The target was a STAS/SEC14 domain-containing protein from the bacterium Colwellia, and the sequence used may represent a single domain of it.

Target sequence: MTIEHGDNTIILKENIIHITLKGSFNEYGAEEVSQKTSAIIKSLNQSKFLIFVDLSNLDGATPDAFNISNKFNEWLNGQNMVAKAIVITSQVIKSIDQQWVPSKAVQNIEYFDNEDDALVWLNKQI

The site combined loop residues of the target (S24, F25 and L58 through T62) with helical ones (P63, F66, V92, I93, S95, I96, Q99 and W100). The binder was a 92-residue minibinder that faced this site with helices 1 and 5.

Starting design: NFLNDDEYVEALLFLFRASSPGEGEEELRAKAKRTHKIVKEIAARYKSEDEAEEVLAEFREANPKLGEEILGDPGLREFLALIVRLLILQNN

Backbone model:
């Protein structure tokens, strides 16, 4: 599948926002993820929430996509997120993400190589 | 942890896939391998990550076409500077 912006699926299940990203992302794809996620967070009326992110099928991202992600995470740091779990299978991509999105450094965030462990950990954070 | 050669190439490829969507996978991988090879050789002659800009300047001289393609994009330039700093730290 040839997608210019990457594929996103963003679904609220109870108090967990589930984000899945597939393919390669530019700034437009990153902006769409940010806009959809912020809309969901605003709909929670300042209730606490959790985020689950599956990056296991992320193939690429532009530097501008990372910059958009960092700006979104700066905004997120002012919201009522209790914890975030990230599924990522590449140590390389994890290292890039950590270096390029420094606003995540203050978050209660943990990385996993599979969804089951991520969700178990995430549900313990409440 | 430090990255091995294949991991550096995969890091560059990750960025190139998104930045050059019209290029094929084999072409992008070749570009990533060439970029890594050149900056690795240059970075081996430096001691401090503060010298990353000198490495990028030598990279542009070593391959002007590839240098202009990568360093002409401010975001890719920043990313390559990060890779260079990691290579220098790994060597020292």

All structures and binding changes described here were predicted by computation, not observed in experiments. Each variant made one substitution in the baseline, meaning the best design up to that point, and was compared with it.

## Variant 1: R17P

Carrying R17P, the design was predicted to be a weaker binder than the baseline. In helix 1, R17 had hydrogen-bonded to the backbone of target D59, whereas the proline variant could not be placed reliably on the target. Proline lacks the amide hydrogen that a helix needs, so it probably distorted helix 1.

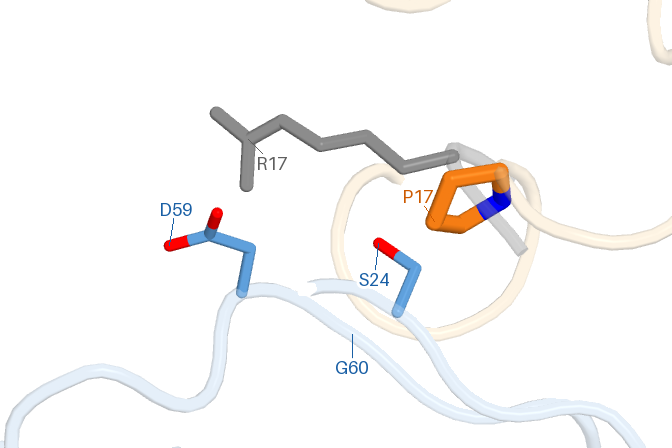
R17P near target S24, D59 and G60, with the old side chain in gray, the new one in orange and target residues in blue. The close-ups each come from a single predicted structure, whose polar contacts are dashed; the text follows the consensus of the predictions, so the two can differ.

## Variant 2: G75K

The G75K variant looked, in the model, like neither a better nor a worse binder than the baseline. G75 in helix 5 had only grazed target P63 and W100. Lysine rested against P63 and formed a salt bridge with target D64, but the cost of desolvating and ordering its flexible side chain may have cancelled the benefit. The starting design remained the baseline.

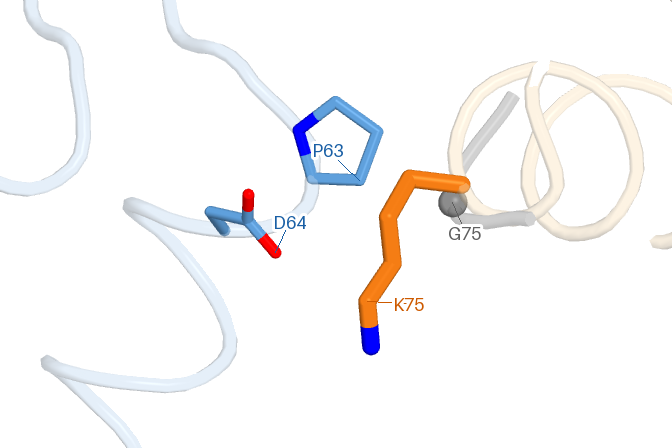
G75K with target P63 and D64.

## Variant 3: L3F

L3F yielded a binder expected to grip the target more firmly than the baseline. L3, in a binder loop, had made no lasting contact, while phenylalanine lay against target V92 and S95. Binder R17 also gained packing against target D59. The larger ring plausibly covered helical surface that leucine had left exposed. L3F was carried forward.

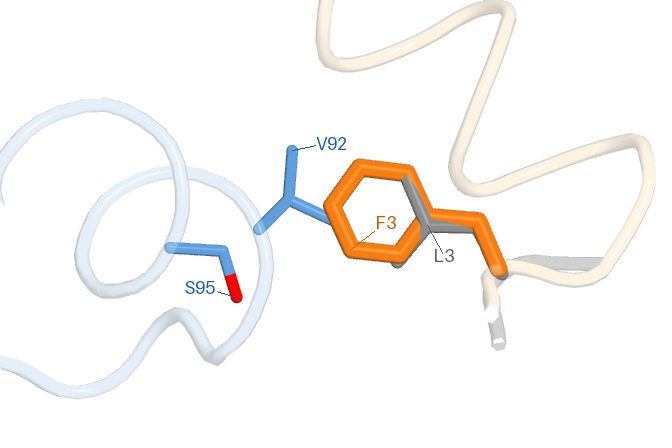
L3F with target V92 and S95.

## Variant 4: A18G

With A18G in place, predicted binding fell. A18 in helix 1 had nestled against target G60, A61 and T62, and glycine only skimmed these residues and nearby S24 and F25. Removing the methyl group likely loosened a close fit, and glycine may also have made the helix less stable.

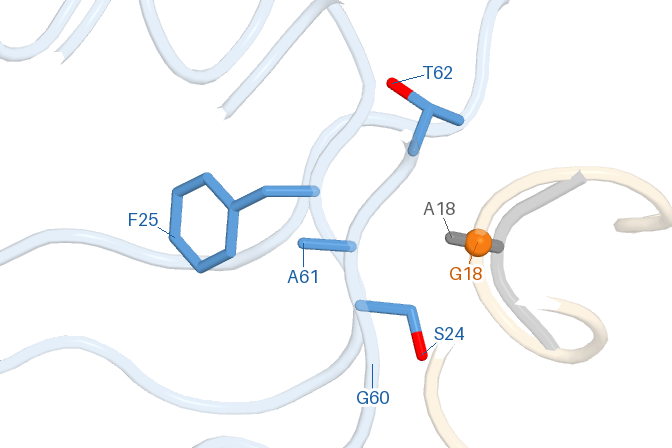
A18G with target S24, F25 and G60 through T62.

## Variant 5: F14V

Carrying F14V, the design was modelled as a far weaker binder than the baseline. F14 in helix 1 had packed against target L58 through A61, F66 and I93, with a hydrogen bond between its backbone and that of A61. The valine variant had no dependable bound arrangement. Its short, branched side chain presumably could not fill the space the ring had occupied.

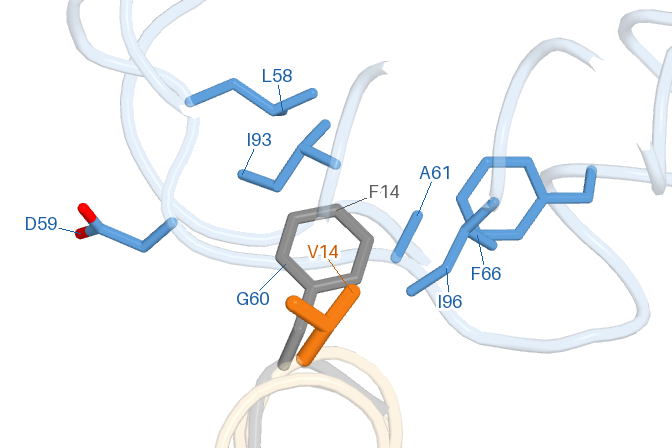
F14V with target L58 through A61, F66, I93 and I96.

## Variant 6: F79P

The F79P variant looked like a much worse binder than the baseline in the prediction. F79 in helix 5 had leaned on target I96 and W100, and with proline the binder's placement became uncertain. The substitution both removed a ring from a hydrophobic patch and threatened the helix, and either effect could have been responsible.

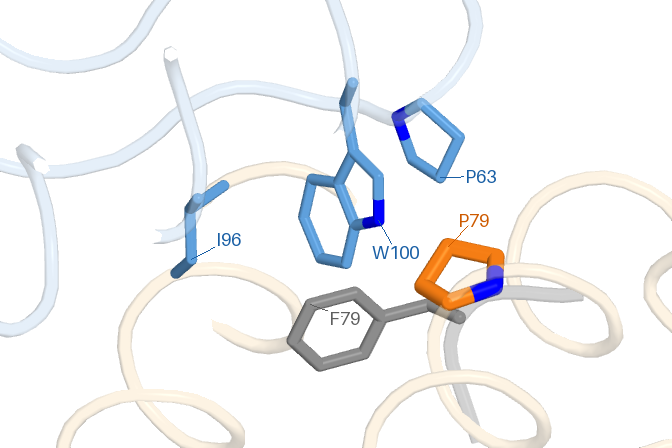
F79P with target P63, I96 and W100.

## Variant 7: E7F

E7F yielded a binder computed to hold the target less firmly than the baseline. E7 in helix 1 had touched target V92, and phenylalanine reached both V92 and S95. However, binder F3 lost its contacts with those same residues, and binder E10 lost a hydrogen bond to target S90. The new ring seemed to compete with F3 for the same surface.

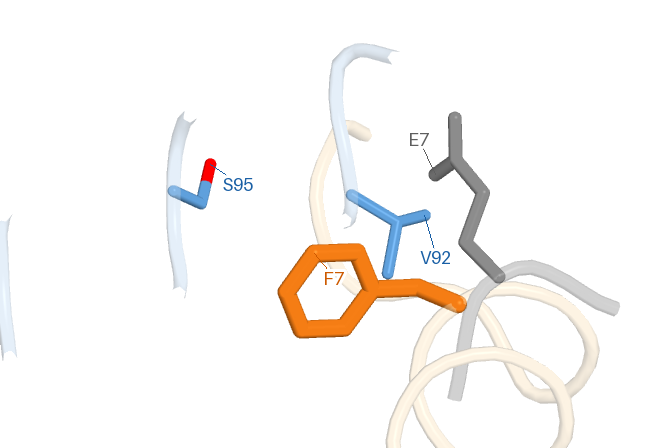
E7F with target V92 and S95.

## Variant 8: S20F

With S20F in place, predicted binding rose sharply. Neither serine nor phenylalanine at this binder loop position made persistent contact with the target, so the contacts did not explain the gain. An effect on the binder's own conformation was possible but unproven. S20F joined L3F in the baseline.

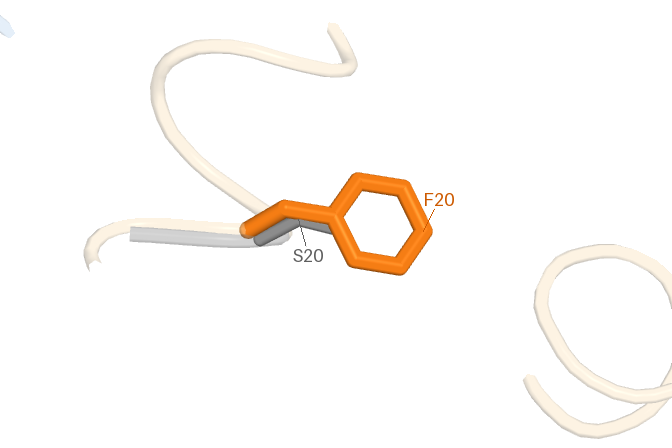
S20F, with no target residue close enough to be drawn.

## Variant 9: L82W

Carrying L82W, the design was predicted to be a stronger binder than the baseline. L82 in helix 5 had met only Q99 on the target. Tryptophan kept that contact and extended to I96 and W100, suggesting that its broad indole ring buried more of this largely hydrophobic patch. L82W was retained alongside L3F and S20F.

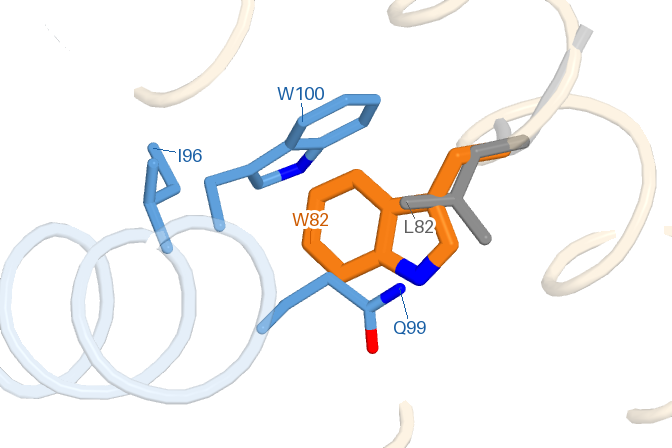
L82W with target I96, Q99 and W100.

## Variant 10: E78L

The E78L variant looked no better and no worse than the baseline in computed binding. Glutamate and leucine at this helix 5 position both lay against target W100. The contact apparently needed only the aliphatic carbons that either could supply, and E78 was kept.

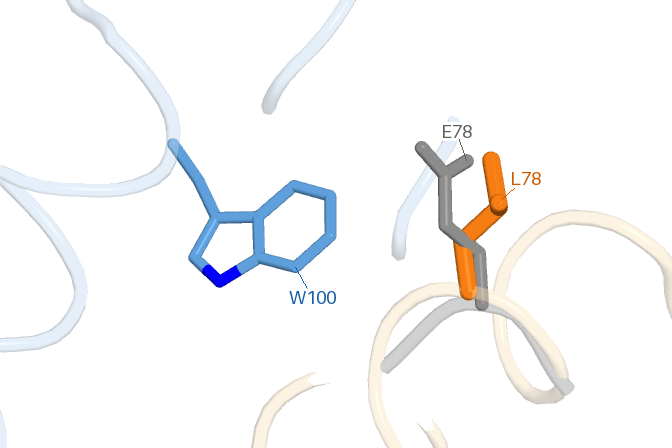
E78L with target W100.

## Variant 11: F14K

F14K yielded a binder expected to grip far less firmly than the baseline. F14 had sat between the target's L58 through A61 loop and its F66, I93 and I96, but no convincing complex emerged with lysine. As with valine, the aromatic packing was gone, and burying a charge among nonpolar residues would probably have added a penalty.

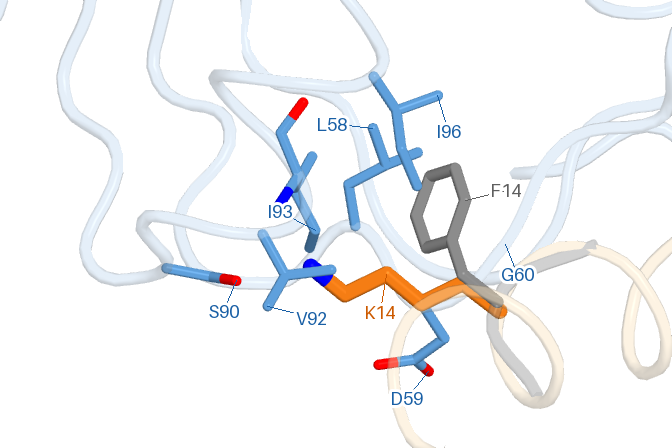
F14K laid onto the earlier design's pose, with target L58 through G60, S90, V92, I93 and I96.

## Variant 12: E7V

With E7V in place, modelled binding dropped. Valine contacted target V92 as glutamate had, but binder F3 lost its own contact with V92. Both hydrophobic replacements at position 7 had thus disturbed F3, which suggested a shared reason for their losses.

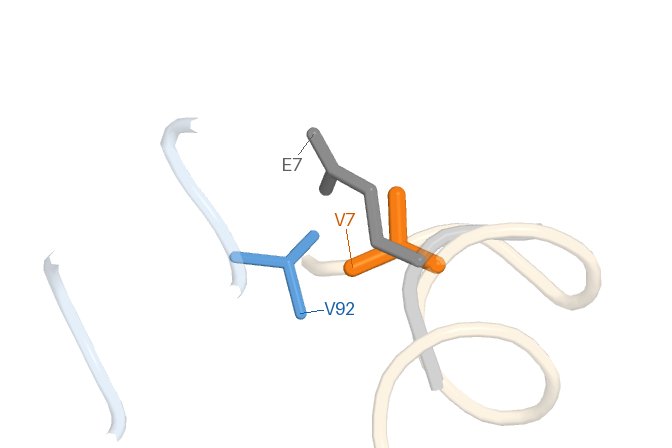
E7V with target V92.

## Variant 13: R17K

Carrying R17K, the design was predicted to bind about as well as the baseline. Lysine preserved the packing against target D59 but not arginine's hydrogen bond to its backbone. That bond therefore seemed dispensable, which supported helix disruption as the explanation for R17P. R17 stayed in the baseline.

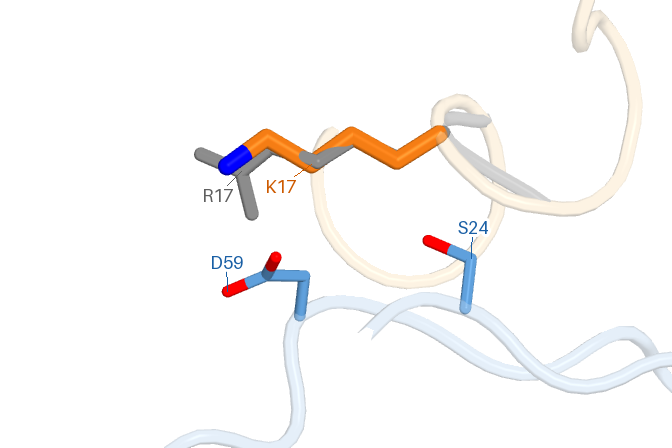
R17K with target S24 and D59.

## Variant 14: F14P

The F14P variant looked, by computation, like a far poorer binder than the baseline. Where F14 had supplied extensive packing and a backbone hydrogen bond with target A61, proline left the binding geometry unresolved. Helix strain may have contributed, but loss of the ring was what valine, lysine and proline had in common.

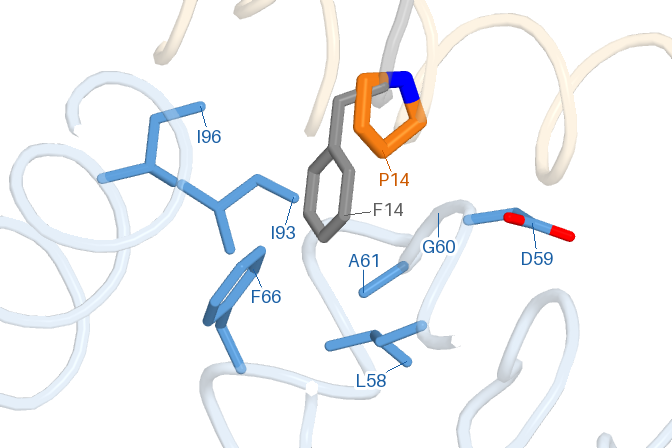
F14P laid onto the earlier design's pose, with target L58 through A61, F66, I93 and I96.

## Variant 15: A18L

A18L yielded a binder with a much weaker predicted grip than the baseline. Leucine kept alanine's contact with target T62 but exchanged G60 and A61 for H5, S24, F25 and N26, while binder L15 picked up target I96. Despite these new contacts, leucine was probably too bulky to let helix 1 sit properly against the target loop. Together with A18G, this pointed to a narrow size preference.

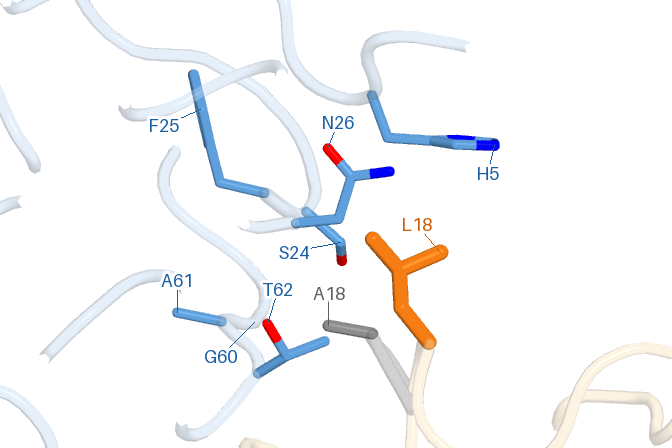
A18L with target H5, S24 through N26 and G60 through T62.

## Variant 16: L76R

With L76R in place, computed binding stayed level. L76 in helix 5 had packed against target P63, which arginine merely brushed. Elsewhere, binder F79 gained target F66 and binder L15 lost target T62. These shifts may have balanced out, or the P63 contact may have mattered little. The substitution was not adopted.

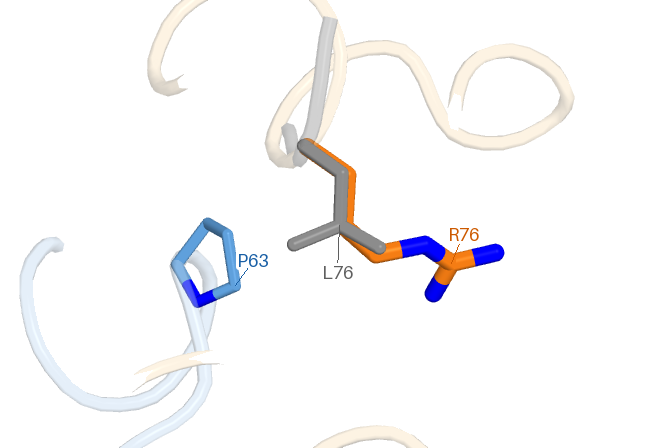
L76R with target P63.

## Variant 17: F79Y

Carrying F79Y, the design was expected to bind much like the baseline. Tyrosine stayed against target W100 and traded I96 for F66, while binder L15 again lost target T62. Unlike proline, it preserved both an aromatic ring and a normal helical backbone, which likely explained the tolerance. F79 was kept.

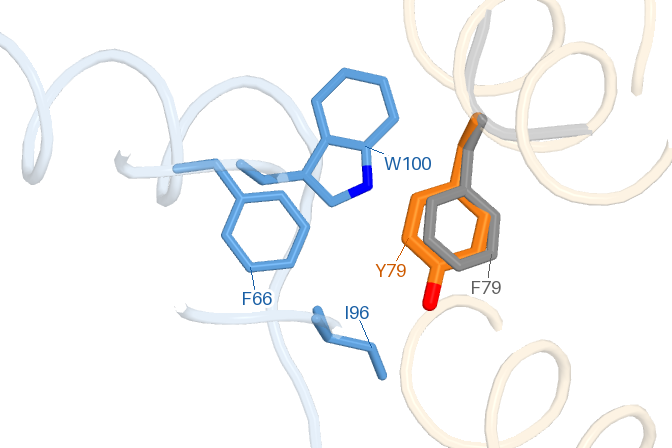
F79Y with target F66, I96 and W100.

## The final design

The best design combined L3F, S20F and L82W. It was predicted to bind far better than the starting design, and its interface was modelled with confidence.

Final sequence: NFFNDDEYVEALLFLFRASFPGEGEEELRAKAKRTHKIVKEIAARYKSEDEAEEVLAEFREANPKLGEEILGDPGLREFLAWIVRLLILQNN

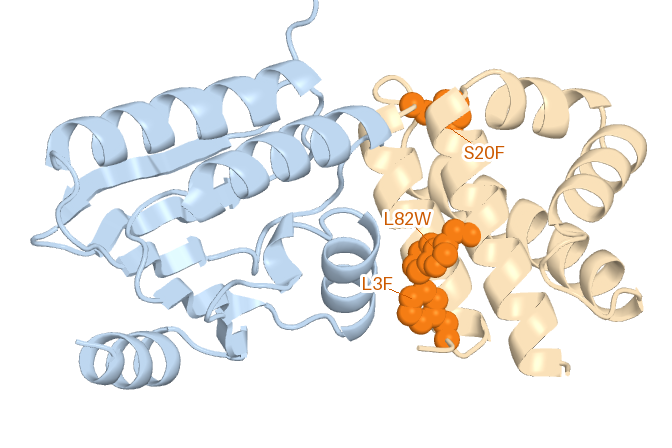
The whole final complex, with the target in pale blue, the binder in pale orange and the side chains changed by L3F, S20F and L82W as orange spheres.

## What the target wanted from a binder

On binder helix 1, the predictions favored phenylalanine at position 14, set between the target's L58 through A61 loop and its hydrophobic helical residues, and alanine at 18, where both a smaller and a larger residue did worse. Arginine or lysine served at 17. On helix 5, they favored phenylalanine or tyrosine at 79 and tryptophan at 82, covering the patch around target W100. In the binder's loops, they favored phenylalanine at 3, against target V92 and S95, and at 20, for reasons the contacts did not reveal.

The substitutions tried at binder positions 75, 76 and 78 made little predicted difference. The changes to avoid, according to the predictions, were removing the ring at 14, altering the size of 18, placing proline in the contacting helices, and replacing E7 with a hydrophobic residue that could displace F3.